# Mutating a nanobody against a DUF1871 family protein

The target is a DUF1871 family protein from Acidobacteriota.

Target sequence: MMDKGESRQIRVQIRHVLLDVWDPIGVKDVPNAQDEYDSYIGRVYELLMGNSPDRELAEYLFAVVRDDMGLDGAKISDMNATVKALREIQIIPVDSN

Starting nanobody, numbered sequentially along its chain: QVQLVESGGGLVQAGGSLRLSCAASGFIVNVNYMAWYRQAPGKEREWVAAINIKRDRTRYADSVKGRFTISRDNAKNTVYLQMNSLKPEDTAVYYCNVREYTGAGGVEQYWGQGTQVTVSA

All structures and binding outcomes here are computed predictions, and none has been measured.

## Trial 1: N32->D + V107->D

N32->D + V107->D leaves predicted affinity about level with the starting design, which remains the reference for later trials. Binder N32 hydrogen-bonds to the backbone of target M69 and touches target L71, whereas the aspartate only rests against M69. Binder position 107 meets target G26 either way. A new hydrogen bond from binder N30 to the backbone of target G73 may offset the loss.

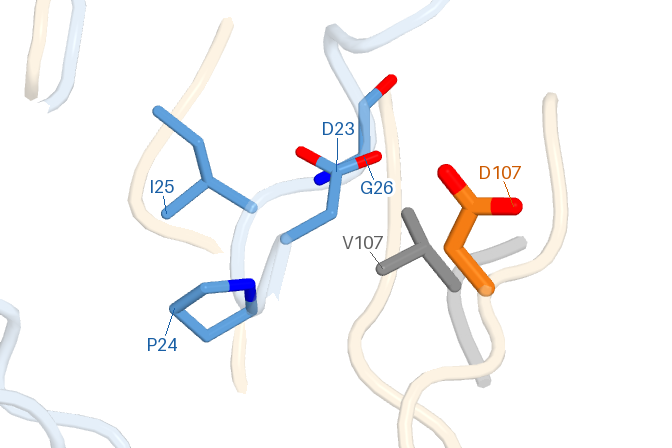
V107->D beside target D23 through G26, with the old side chain gray, the new one orange and target residues blue. These views use one predicted model apiece and draw its polar contacts as dashes; only those that persist from model to model count as bonds in the text.

## Trial 2: Y33->S

Y33->S is predicted to weaken binding. The tyrosine lies against target I25 and V27, and the serine variant cannot be placed reliably. Serine is probably too small and polar to cover these hydrophobic side chains.

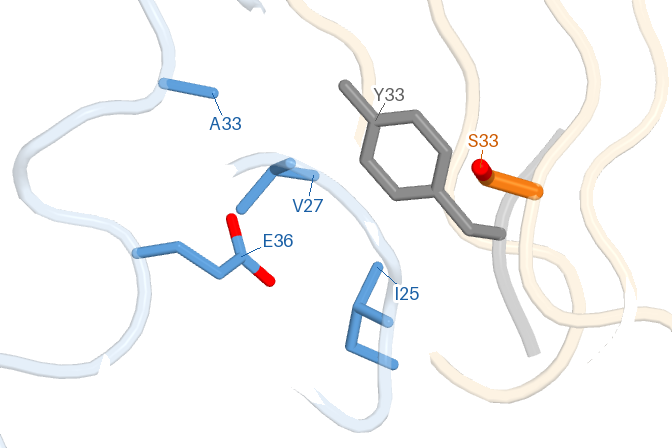
Y33->S with target I25, V27, A33 and E36.

## Trial 3: R55->H + Y101->I

With R55->H + Y101->I, predicted affinity is far lower. In the reference, binder R55 forms a salt bridge with target D68, while binder Y101 sits against target P24, L71 and A74 and hydrogen-bonds to D78. The variant's binding mode is uncertain. A mostly neutral histidine and a missing aromatic ring could each be costly, but their effects are not separated here.

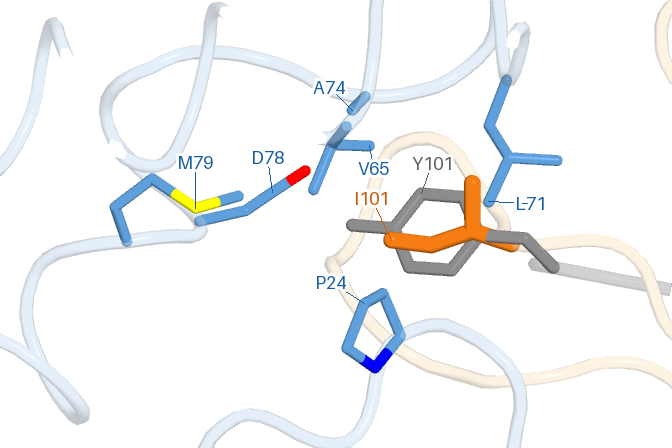
Y101->I among target P24, V65, L71, A74 and D78.

## Trial 4: Y101->R

Y101->R on its own ranks worse. Arginine could in principle pair with target D78, but no dependable arrangement emerges. The likely loss is the fit of the tyrosine ring against nonpolar target P24, L71 and A74.

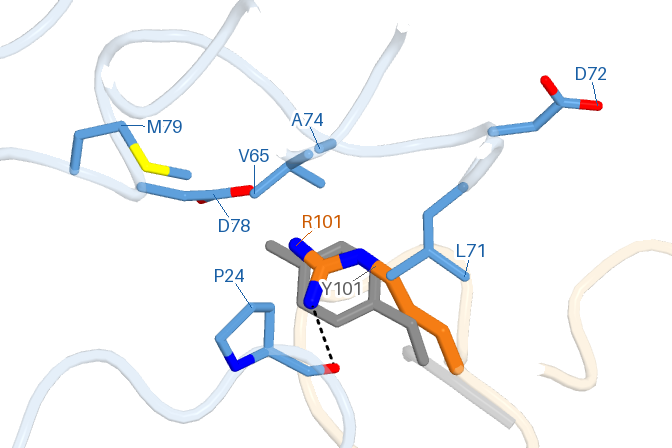
Y101->R near target P24, L71, A74 and D78.

## Trial 5: G103->N + V107->G

G103->N + V107->G comes out behind in the prediction. Binder G103 only grazes target D78, and binder V107 rests on target G26. Where their replacements would sit is unclear. Removing one glycine and adding another may change the shape that the binder's CDR3 loop prefers.

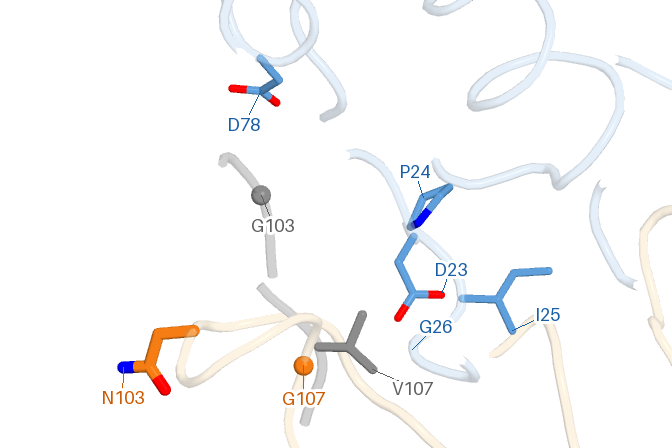
G103->N + V107->G laid onto the reference pose, with target D23 through G26 and D78.

## Trial 6: R99->Y + V107->F

The pair R99->Y + V107->F is computed to be unfavorable. Binder R99 makes a salt bridge with target D29 and a hydrogen bond to the backbone of target G26, the residue that binder V107 also touches. The variant has no well-defined placement. Lost charge pairing or added aromatic bulk could be responsible.

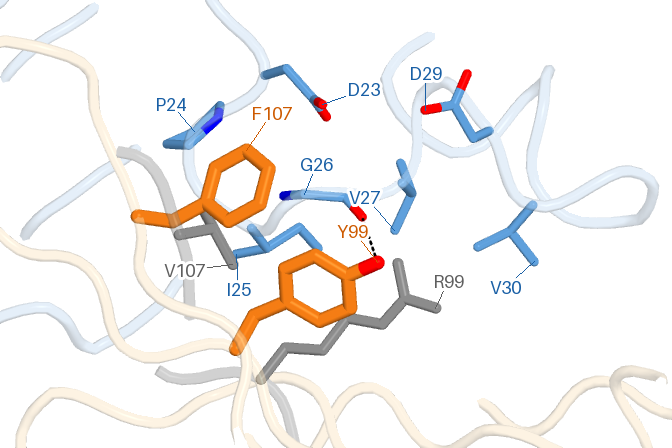
R99->Y + V107->F along target D23 through V27, D29 and V30.

## Trial 7: R99->E

R99->E ranks far worse than the reference. The mutation puts a negative charge where arginine pairs with target D29. Repulsion from that aspartate is a reasonable inference, although the predicted structure is too uncertain to show it.

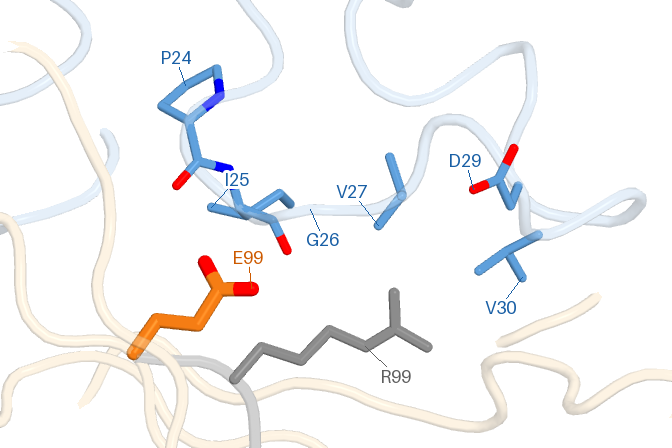
R99->E with target G26, V27, D29 and V30.

## Trial 8: G103->L

Predicted affinity is lower with G103->L. The glycine has only marginal contact with target D78, and the variant's pose is unresolved, so contacts do not explain the result. Both variants that replace G103 fall behind, which suggests that the loop needs glycine's small size or backbone freedom.

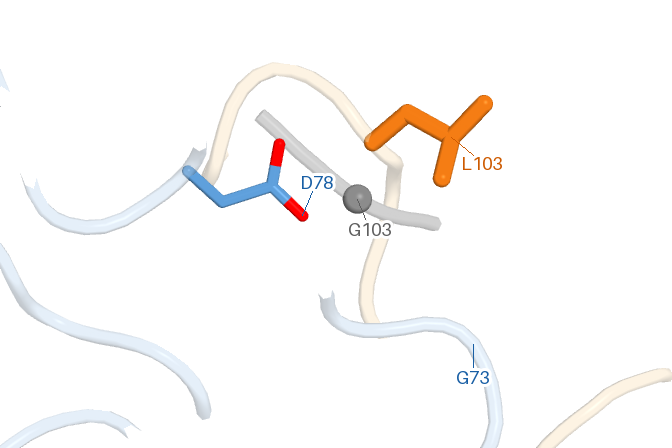
G103->L beside target G73 and D78.

## Trial 9: N32->L + Y101->Q

N32->L + Y101->Q is predicted to weaken binding greatly. No trustworthy pose is available, but leucine's side chain cannot make the asparagine's hydrogen bond to target M69. Glutamine also lacks a ring to lay against target P24, L71 and A74. Either change may contribute.

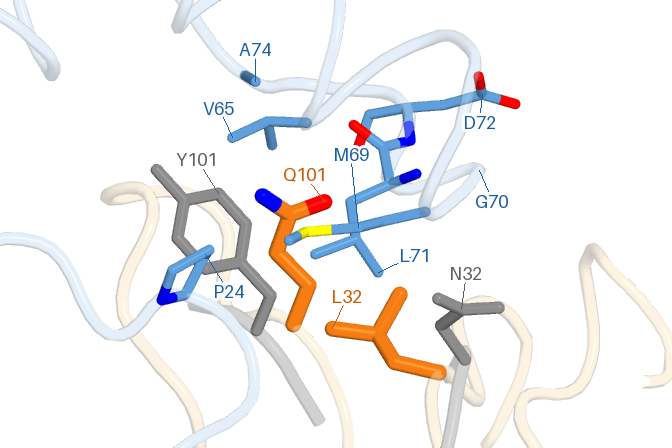
N32->L + Y101->Q laid onto the reference pose, near target P24, M69, L71 and A74.

## Trial 10: Y33->A + Y101->L

Y33->A + Y101->L falls far behind in the prediction, and the starting design is still the reference. The mutations remove the ring covering target I25 and V27 and the ring beside target P24, L71 and A74. The nanobody's position becomes uncertain, plausibly because both hydrophobic patches lose cover together.

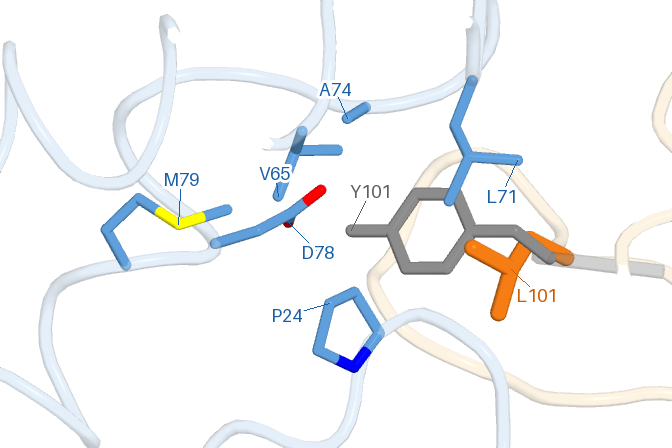
Y101->L among target P24, V65, L71, A74 and D78.

## Trial 11: R99->N + V107->K

R99->N + V107->K ranks about the same and is not kept. Binder position 99 trades its links to target G26 and D29 for contact with target I25, including a hydrogen bond to its backbone. Where valine touches target G26, the lysine instead bonds to the backbone of target D23.

The whole pose shifts: binder Y33 leaves target V27, and the backbone of binder G105 bonds to target D78 as binder Y101 lets go. The D29 salt bridge thus appears replaceable when other contacts compensate.

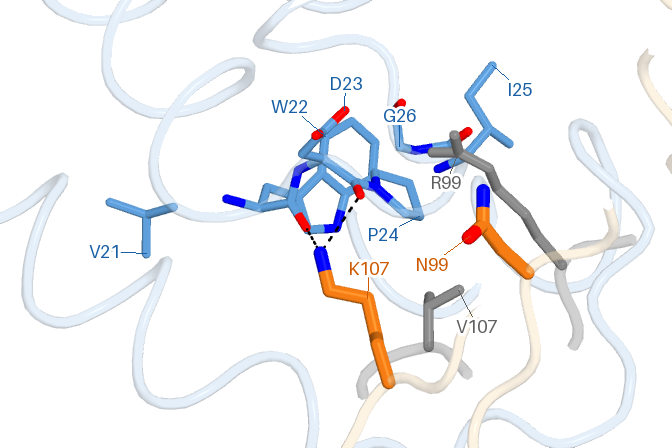
R99->N + V107->K beside target V21 through G26, with the old binder laid onto the new pose.

## Trial 12: N52->I

With N52->I, predicted affinity is far higher, and this variant becomes the reference. In CDR2, the asparagine hardly reaches target I25 and E36, whereas isoleucine settles against both. A branched hydrocarbon probably fills underused space beside I25 and the nonpolar stem of E36.

Elsewhere, binder Y33 gains contact with target V30, and binder R55 gains a salt bridge with target E36. Binder Y101 loses its hydrogen bond to target D78, so that bond seems dispensable.

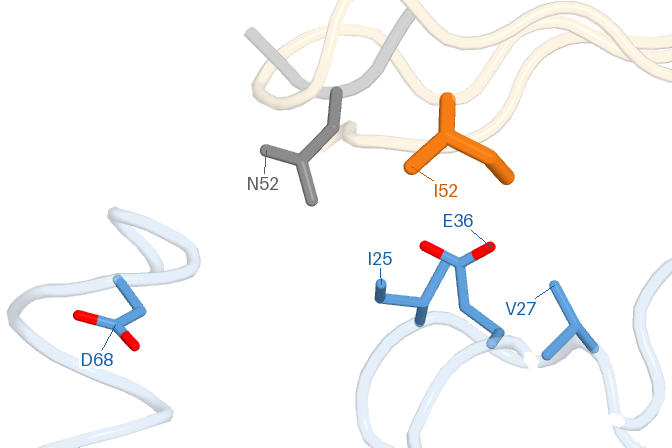
N52->I with target I25, V27, E36 and D68.

## Trial 13: I52->R + K54->I

I52->R + K54->I ranks worse than the new reference. The arginine still touches target I25, and it adds a salt bridge with target E36 and a hydrogen bond to target Y40. Binder R55, however, loses those same bonds and pairs with target D68. Binder position 54 contacts target M69 with either side chain.

The new arginine may merely displace its neighbor while giving up isoleucine's hydrophobic fit, though a cost from K54->I cannot be excluded.

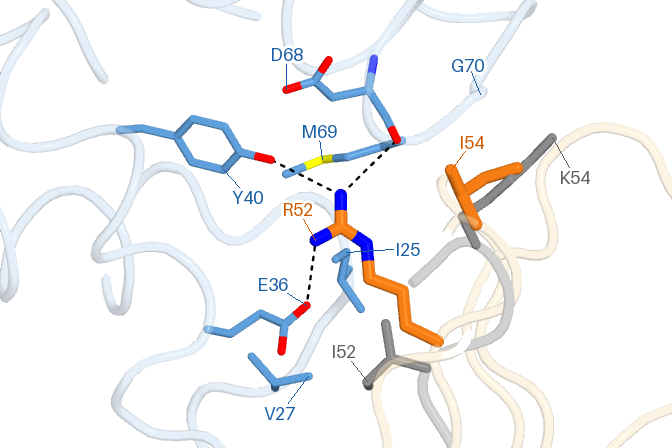
I52->R + K54->I with target I25, E36, Y40, D68 and M69.

## Trial 14: R55->K + Y101->K

R55->K + Y101->K is computed to be unfavorable. Binder R55 engages target E36 and Y40, while the lysine replacing it bridges to target D68. At binder position 101, lysine keeps contact with target P24 and L71 but loses V65 and A74. A slender, charged chain probably covers this patch less well than a ring, although both mutations may matter.

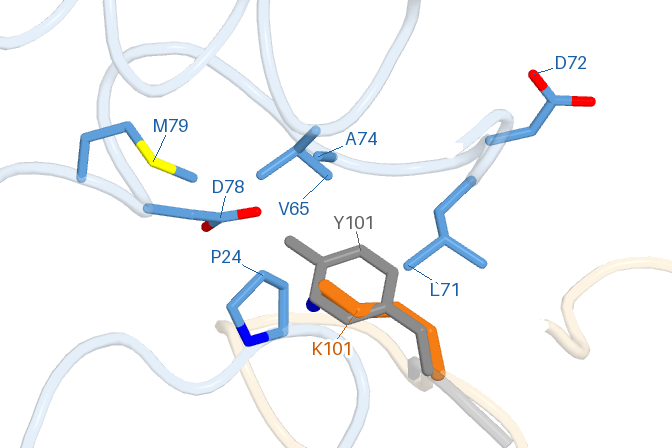
Y101->K among target P24, V65, L71 and A74.

## Trial 15: N32->A + Y33->L

N32->A + Y33->L comes out ahead in the prediction, so both mutations join N52->I in the reference. In the preceding reference, binder N32 only brushes target I25, M69 and L71, whereas alanine sits against I25 and L71. Leucine retains the tyrosine's contact with target I25 and gives up V27 and V30.

Compact nonpolar side chains in CDR1 seem to suit this surface. Leucine also preserves hydrophobic bulk that serine and alanine lack at position 33. Neither mutation is tested alone, so the gain belongs to the pair.

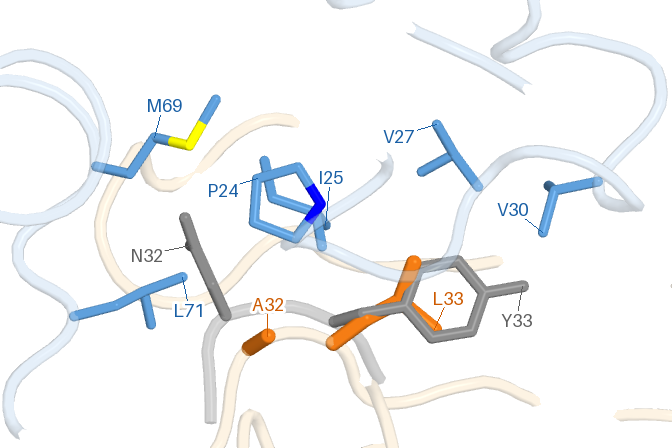
N32->A + Y33->L with target I25, V27, V30, M69 and L71.

## Trial 16: Y101->W + V107->R

Y101->W + V107->R is predicted to weaken binding and is dropped. Tryptophan keeps target P24, L71 and A74 and reaches D78, but loses V65. Arginine exchanges valine's contacts with target P24 and G26 for hydrogen bonds to the backbones of target W22 and D23. These polar bonds may not repay the lost nonpolar contact.

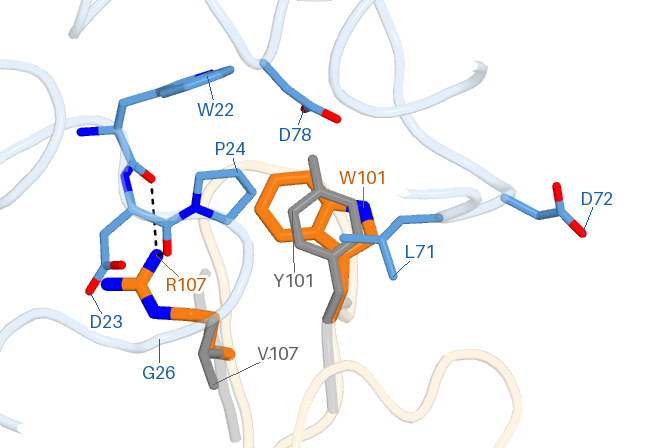
Y101->W + V107->R with target W22, D23, P24, G26, L71 and D78.

## The final design

The best design carries N32->A + Y33->L + N52->I. It ranks far better than the start, and its interface is predicted with confidence.

Final sequence: QVQLVESGGGLVQAGGSLRLSCAASGFIVNVALMAWYRQAPGKEREWVAAIIIKRDRTRYADSVKGRFTISRDNAKNTVYLQMNSLKPEDTAVYYCNVREYTGAGGVEQYWGQGTQVTVSA

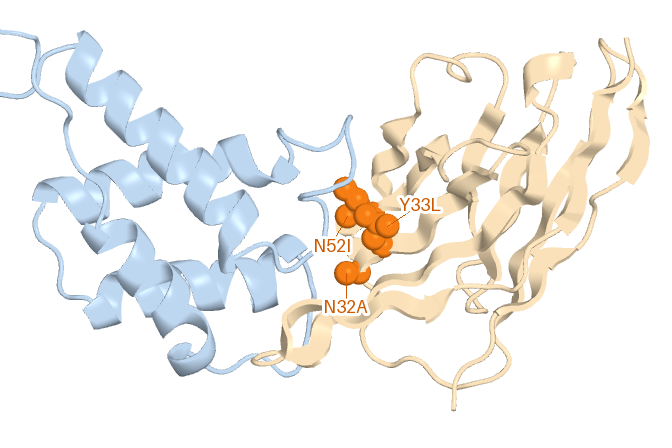
The final complex, with the target pale blue, the binder pale orange and the side chains from N32->A + Y33->L + N52->I as orange spheres.

## What this target wants from a binder

The predictions favor nonpolar side chains around target I25. Isoleucine at binder position 52 has the clearest support, followed by A32 and L33 together. They also favor keeping binder Y101 against target P24, V65, L71 and A74. Every variant replacing it ranks worse, although only arginine is tested alone.

Around these patches, the modelled interface matches positive binder residues to target acids: R55 to E36 and D68, R57 to E36, R59 to D35 and E36, and R99 to D29. Binder R57 and R59 are never mutated, so their value is inferred from contacts alone.

In the binder, the predictions argue against a negative charge at 99, a very small side chain at 33 and replacing the glycine at 103. Position 107 tolerates some paired changes, but no variant altering it comes out ahead. Extra hydrogen bonds or salt bridges do not assure higher predicted affinity, particularly when they displace existing contacts.